# Fitting a nanobody to a greasy, acidic helical surface

A surface that mixes oily side chains with charged ones poses a chemical problem. Covering the oily groups is favorable, but burying a charge without a partner costs energy. Our target, a plasmid stabilization system protein from Pedobacter, presents such a mixture along its helices.

Target sequence: MEYDAVFSSHVKDELQESYDWYEGKQLGLGERFLTIIERAVSTICRHPAAFSIKLNKFREYPVPKFLYVIIYEIVPDKGGVYILHVFNTYLNPKKK

Starting nanobody: QVQLQESGGGLEQPGGSLRLSCATSGVEFVILAMGWYRQAPGKQRELVATFYNSRIPEYADFVEGRFTISRDNAKNTVYLQMNGLRPEDTAVYYCHARVLVLPNFRPTDYWGQGTQVTVSS

At the start, the nanobody's CDR1 loop lies against target Lys12, Gln16 and Tyr19, and CDR2 meets target Asp20 and Glu23. CDR3 covers target Phe7, Leu15, Leu34 and Ile37.

All structures and binding effects here come from computer prediction, with no laboratory measurement behind them. Each mutant is made from the template, the best design so far, and takes its place only if predicted to bind better.

## Leu32 to Arg, Ser54 to Arg

For this mutant, predicted binding improves. Arg32 keeps leucine's contact with target Tyr19 and adds a salt bridge to target Glu31. Where serine had no steady partner, Arg54 reaches target Gln16 and pairs with target Asp20. Both positive charges plausibly suit this acidic surface, and both enter the template.

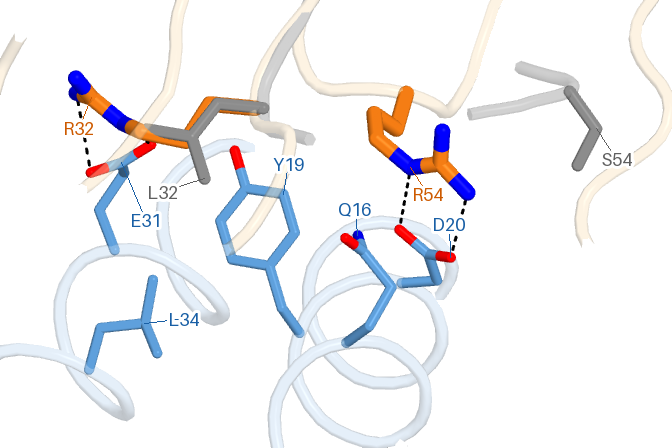
Leu32 to Arg and Ser54 to Arg near target Tyr19, Asp20 and Glu31, with old side chains gray, new ones orange and target residues blue. Each close-up shows one of several predicted models, with close polar atoms joined by dashes; some don't hold up in repeat predictions, and the text doesn't count them.

## Tyr52 to Val, Glu58 to Lys

According to the prediction, this mutant binds better than the template. Valine gives up tyrosine's contact with target Leu27, and position 58 stays off the interface. Binder Asn53 gains a hydrogen bond to target Glu23, so the benefit may be indirect, through loop adjustment or overall charge. Both replacements are kept.

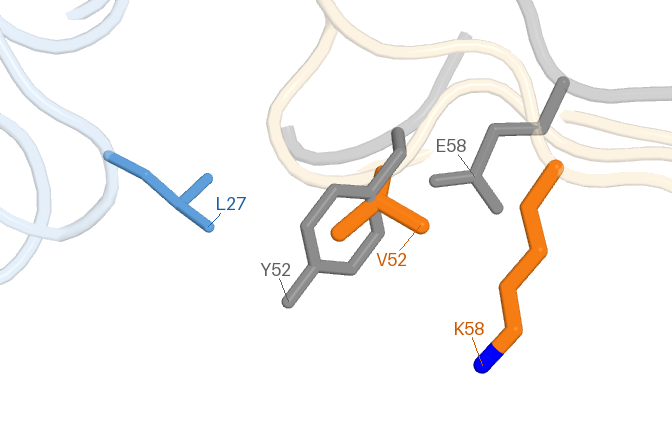
Tyr52 to Val and Glu58 to Lys, with target Leu27.

## Glu28 to Asp, Asn104 to Phe, Phe105 to Gln

The prediction places this mutant far below the template. Phe105 rests against target Phe7, Leu15, Ile37 and Glu38, whereas glutamine holds none of them. The new Phe104 covers part of that patch, but a ring next door apparently cannot compensate. Position 28 only grazes target Lys12 either way.

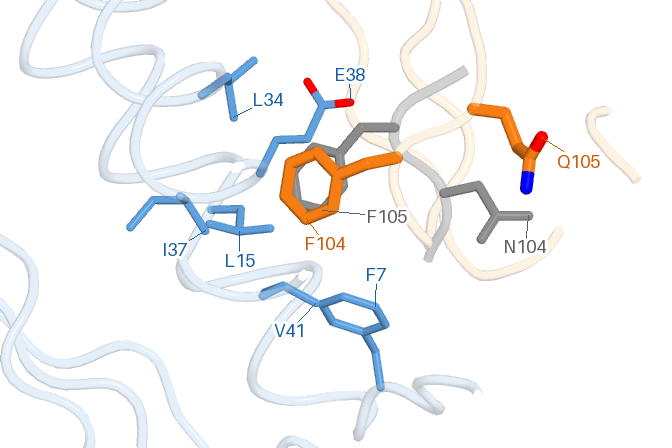
Asn104 to Phe and Phe105 to Gln near target Phe7, Leu15, Ile37 and Glu38.

## Arg32 to Tyr, Leu102 to Met, Phe105 to Asp

With these replacements, the nanobody is expected to bind far worse. It cannot be placed reliably, so its new contacts are unknown. Swapping the Phe105 ring for a negative charge, amid hydrophobic residues and beside target Glu38, is a plausible cause.

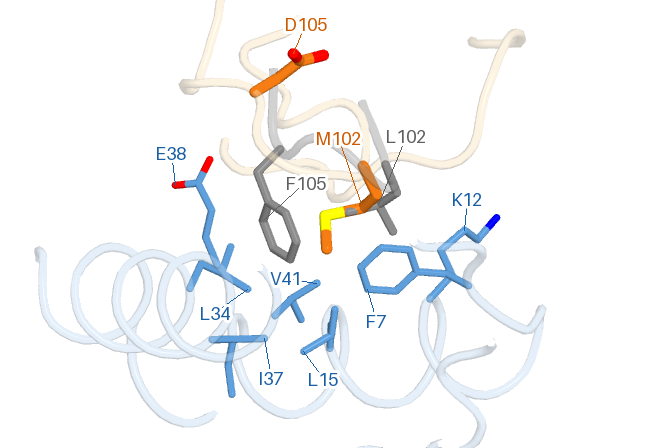
Phe105 to Asp and Leu102 to Met, with target Phe7, Leu15 and Glu38.

## Arg32 to Ile, Asn53 to Thr

For this mutant, the modelled interface is weaker. Ile32 still touches target Tyr19 but cannot pair with target Glu31. Thr53 leans on target Glu23 without asparagine's hydrogen bonds to that residue and target Tyr19. Either polar loss could matter.

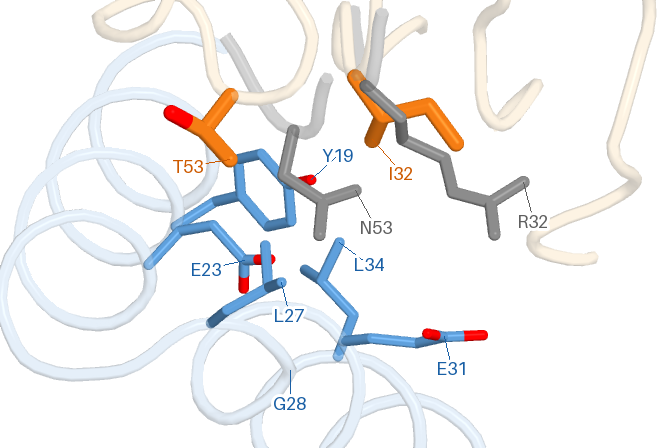
Asn53 to Thr and Arg32 to Ile near target Tyr19, Glu23 and Glu31.

## Arg54 to Tyr, Leu100 to Val, Leu102 to Ser

Predicted binding deteriorates sharply, and no dependable arrangement emerges. The replacements remove the charge facing target Asp20, shorten the side chain on target Leu34, and leave a small polar group where leucine covered target Phe7, Lys12 and Leu15. Their effects cannot be separated.

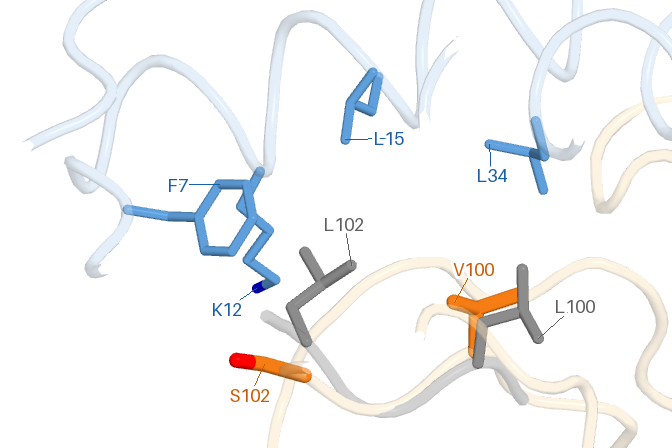
Leu102 to Ser and Leu100 to Val, with target Phe7, Lys12, Leu15 and Leu34.

## Leu102 to Tyr, Phe105 to Trp

According to the prediction, this mutant binds about as well as the template, which stays. Tyr102 and Trp105 both retain contact with target Phe7, and tryptophan hydrogen-bonds to the target's Glu38 and Leu34 backbone. Large rings seem acceptable here, although the nanobody shifts and loses packing on target Tyr19, Gly24 and Leu27, perhaps cancelling any gain.

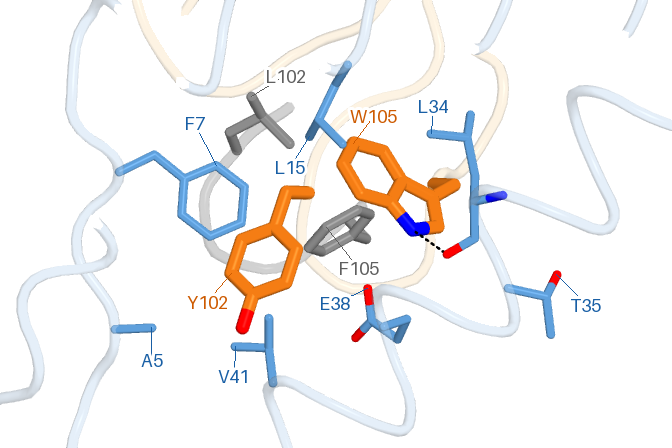
Phe105 to Trp and Leu102 to Tyr near target Phe7, Leu34 and Glu38.

## Ile31 to Leu, Arg32 to Trp

The calculation puts this pair far below the template. Position 31 keeps its backbone hydrogen bond to target Gln16. Trp32 spreads over target Tyr19, Glu31 and Leu34, but the salt bridge goes, as do binder Asn53's hydrogen bonds. The bulky ring may disturb neighboring CDR2.

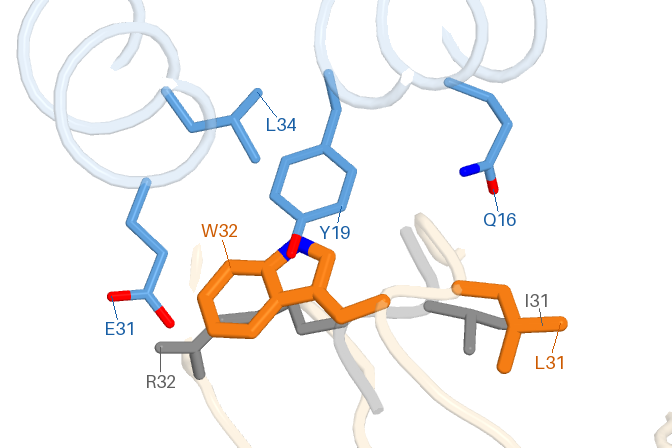
Arg32 to Trp and Ile31 to Leu near target Gln16, Tyr19, Glu31 and Leu34.

## Ile31 to Phe, Ile56 to Tyr, Phe105 to His

Here the nanobody ends up with far worse predicted binding and an uncertain position. Histidine is smaller and more polar than phenylalanine and may suit the patch around target Phe7 poorly. The new rings could also crowd target Gln16 and Leu27.

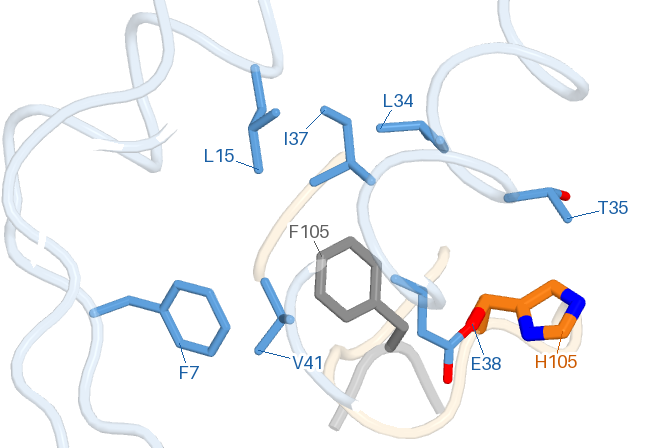
Phe105 to His, with target Phe7, Leu15, Ile37 and Glu38.

## Arg32 to Leu, Ala33 to Pro, Pro107 to Phe

For this mutant, the computed interface binds better. Phe107 lies on target Glu31 and Leu34, where proline made no lasting contact. Leu32 gives up the salt bridge but touches target Tyr19, Glu31 and Leu34, while Pro33 brushes the same tyrosine.

The nanobody shifts, trading its Asn53 hydrogen bonds to target Tyr19 and Glu23 for a backbone hydrogen bond between binder Val52 and target Tyr19. Broader packing may outweigh the polar losses, and position 32 evidently need not be charged. All three replacements carry forward.

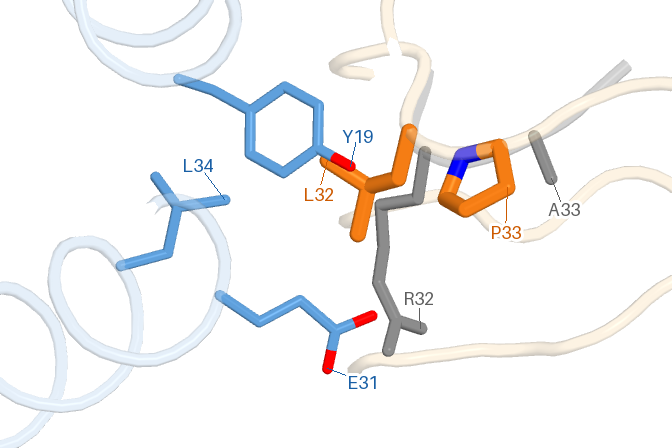
Arg32 to Leu and Ala33 to Pro near target Tyr19, Glu31 and Leu34.

## Arg54 to Lys, Ile56 to His, Pro103 to Met

Modelled binding deteriorates greatly. In the current template, Arg54 bridges target Glu17 and Asp20, while lysine, lacking arginine's broad, forked tip, pairs only with the aspartate. His56 barely reaches target Gly24, and Met103 loses proline's contact with target Phe7. These losses may add up.

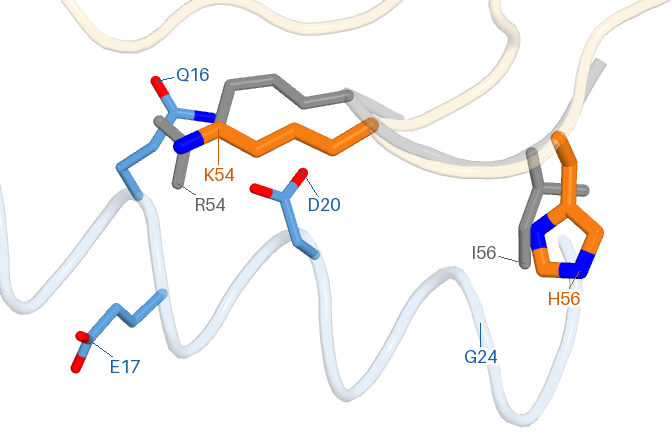
Arg54 to Lys and Ile56 to His near target Glu17, Asp20 and Gly24.

## Glu28 to Leu, Arg54 to Ser, Phe107 to Val

According to the prediction, this mutant binds worse. Ser54 offers target Asp20 a hydrogen bond in place of charge pairing, and Val107 falls short of target Glu31 and Leu34. Leu28 trades a salt bridge with target Lys12 for wider packing, apparently too little compensation as the nanobody shifts.

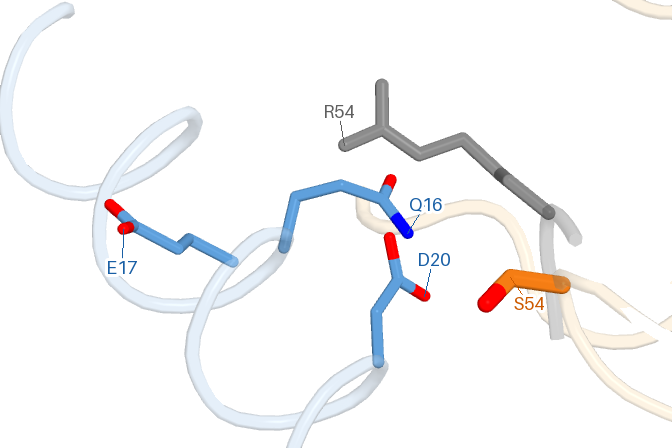
Arg54 to Ser near target Gln16, Glu17 and Asp20.

## Glu28 to Asn, Val52 to Ile, Pro103 to Ser

The prediction places this mutant roughly level with the template, so it is not kept. Ile52 reproduces valine's contacts with target Tyr19, Glu23 and Leu27. Asn28 loses the salt bridge to target Lys12, Ser103 leaves target Phe7, and binder Arg54 releases target Glu17, suggesting that none of those contacts is essential.

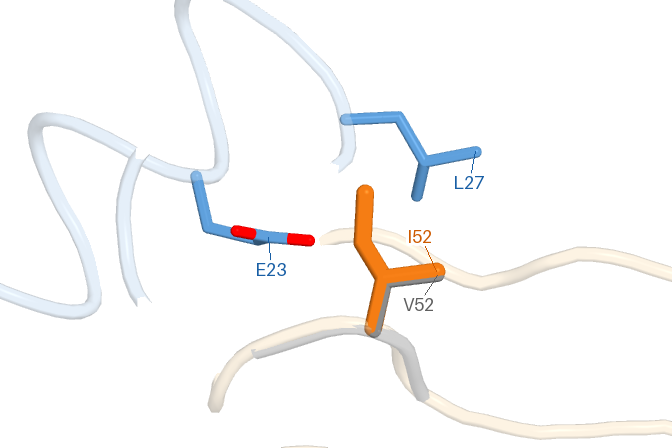
Val52 to Ile near target Glu23 and Leu27.

## Phe29 to Met, Val30 to Asp, Leu102 to Lys

With this set, the nanobody is expected to bind far worse and finds no convincing fit. Asp30 puts a charge where valine met target Leu15 and Gln16, and Lys102 risks repulsion from target Lys12. Phe29 hardly touches the target, though replacing it could reshape CDR1.

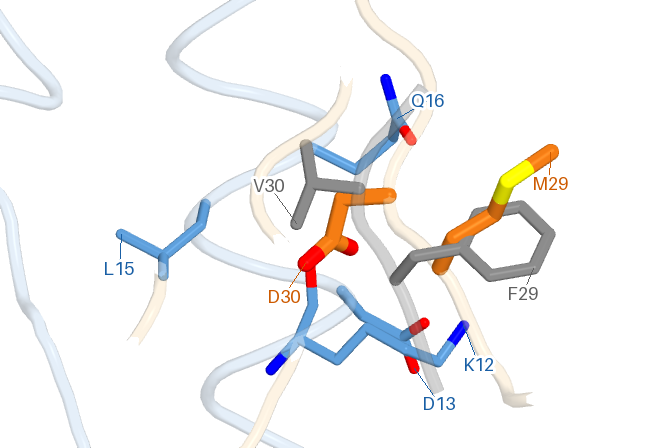
Val30 to Asp and Phe29 to Met, laid onto the template's pose near target Lys12, Leu15 and Gln16.

## Glu28 to Trp, Phe29 to Ala

The modelled interface binds about as before, and the template stays. Trp28 exchanges the salt bridge for packing against target Ser9 and Lys12, while Ala29, like phenylalanine, only skims the surface. Tolerance of such different sizes suggests a forgiving edge.

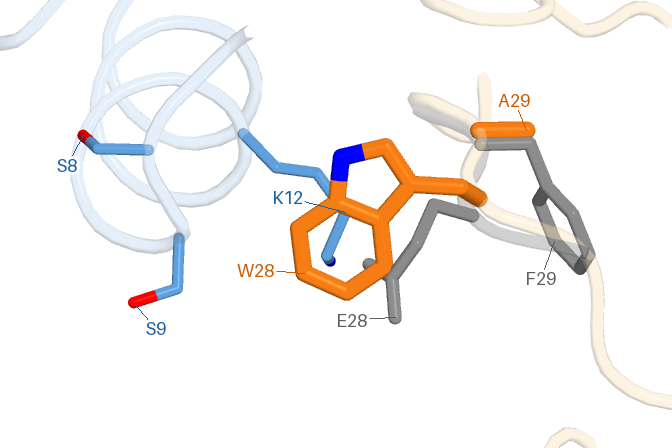
Glu28 to Trp and Phe29 to Ala near target Ser8, Ser9 and Lys12.

## Pro103 to Met, Phe105 to Tyr, Thr108 to Val

For this mutant, predicted binding improves. Tyr105 keeps a ring against target Phe7 and Glu38. It leaves target Leu15 and Ile37 but meets target Leu34 and hydrogen-bonds to its backbone. Neither Met103 nor Val108 holds a target contact, making tyrosine the likeliest contributor, though it is not tested alone. All three join the template.

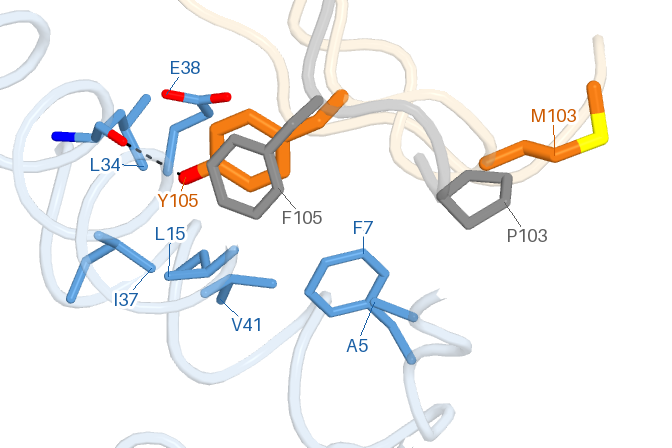
Phe105 to Tyr and Pro103 to Met near target Phe7, Leu34 and Glu38.

## Leu102 to Ser, Tyr105 to Thr, Phe107 to Arg

According to the prediction, this mutant binds far worse. Arg107 forms salt bridges with target Glu31 and Glu38, but Ser102 loses target Lys12 and Thr105 retains only target Glu38. Binder Leu100 also leaves target Leu34. New charge pairs apparently cannot repay so much lost hydrophobic packing.

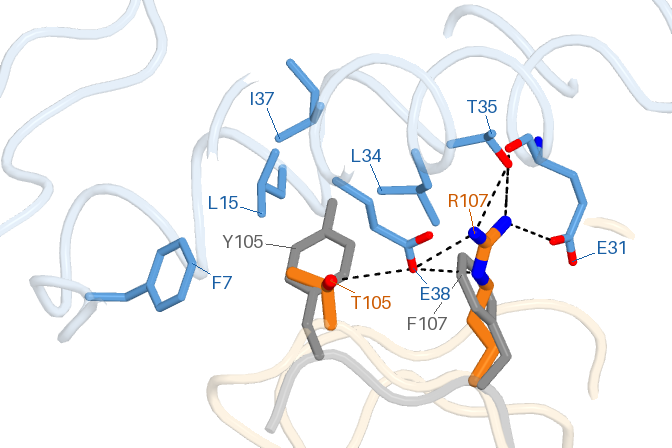
Phe107 to Arg and Tyr105 to Thr near target Phe7, Glu31, Leu34 and Glu38.

## Asn53 to Ala, Arg54 to Tyr, Arg55 to Lys

The calculation ranks this mutant below the template. Ala53 drops asparagine's contacts with target Tyr19 and Asp20. Tyr54 keeps the backbone hydrogen bond but, being neutral, forfeits the salt bridges to target Glu17 and Asp20. Position 55 loses only a glancing contact, so the other replacements probably matter more.

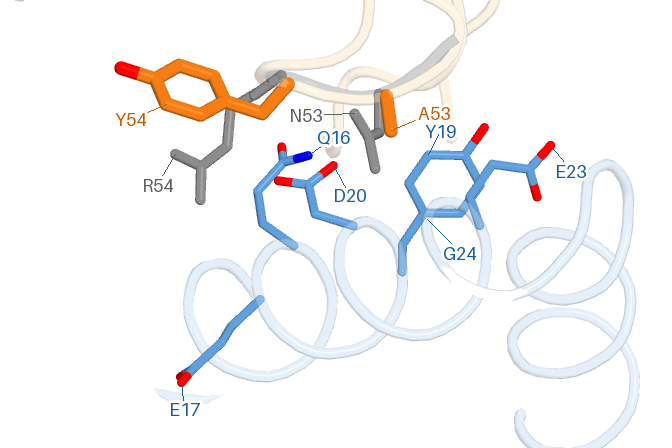
Asn53 to Ala and Arg54 to Tyr near target Glu17, Tyr19, Asp20 and Glu23.

## Asn53 to Arg, Arg98 to Asn, Phe107 to Leu

The nanobody ends up with far weaker predicted binding and no trustworthy placement. In the template, Arg98 pairs with target Glu31 and Phe107 covers that same residue, so changing both may undermine this region. Arginine may also be too long for asparagine's place beside target Glu23.

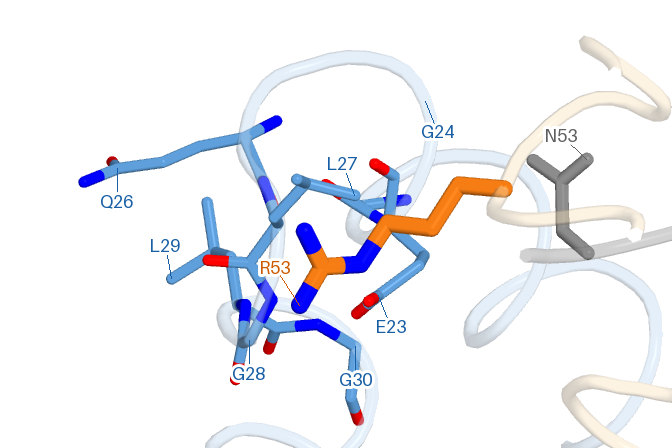
Asn53 to Arg, laid onto the template's pose near target Glu23, Gly24 and Leu27.

## The resulting design and what this target wants

The best design is the template that gains Met103, Tyr105 and Val108. It also carries Pro33, Val52, Arg54, Lys58 and Phe107, with position 32 back at leucine. It is predicted to bind far better than the start, through a confidently modelled interface.

Final sequence: QVQLQESGGGLEQPGGSLRLSCATSGVEFVILPMGWYRQAPGKQRELVATFVNRRIPKYADFVEGRFTISRDNAKNTVYLQMNGLRPEDTAVYYCHARVLVLMNYRFVDYWGQGTQVTVSS

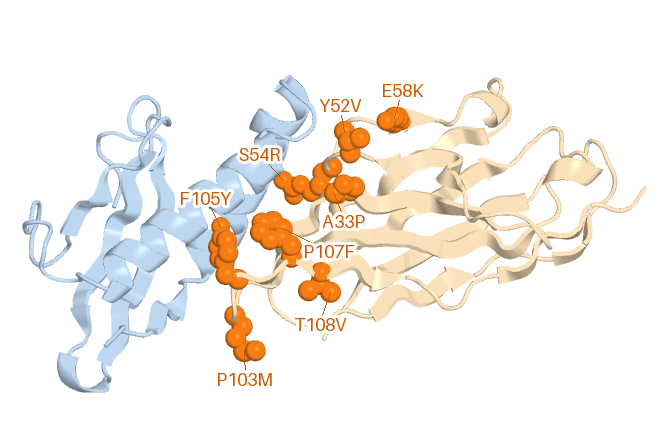
The final complex, with the target pale blue, the nanobody pale orange and side chains that differ from the start as orange spheres.

Because replacements always come in groups, preferences at single positions are inferences. In CDR3, the predictions favor a large aromatic side chain at 105 against target Phe7 and Glu38, with tyrosine in the best design. They also favor Phe107 and Leu100 over target Leu34, a bulky uncharged residue at 102, and Arg98 opposite target Glu31.

In CDR2, they favor arginine at 54 beside target Asp20, hydrogen-bonding asparagine at 53, and valine or isoleucine at 52. In CDR1, the modest hydrophobic residues Val30, Ile31 and Leu32 sit along target Leu15, Gln16 and Tyr19, while binder positions 28 and 29 can vary.

The predictions argue against small polar or charged residues at 102 and 105, aspartate at 30, tryptophan at 32, and giving up Arg54 or Phe107. Overall, they favor keeping the target's hydrophobic patch covered and pairing its acids where that costs no packing.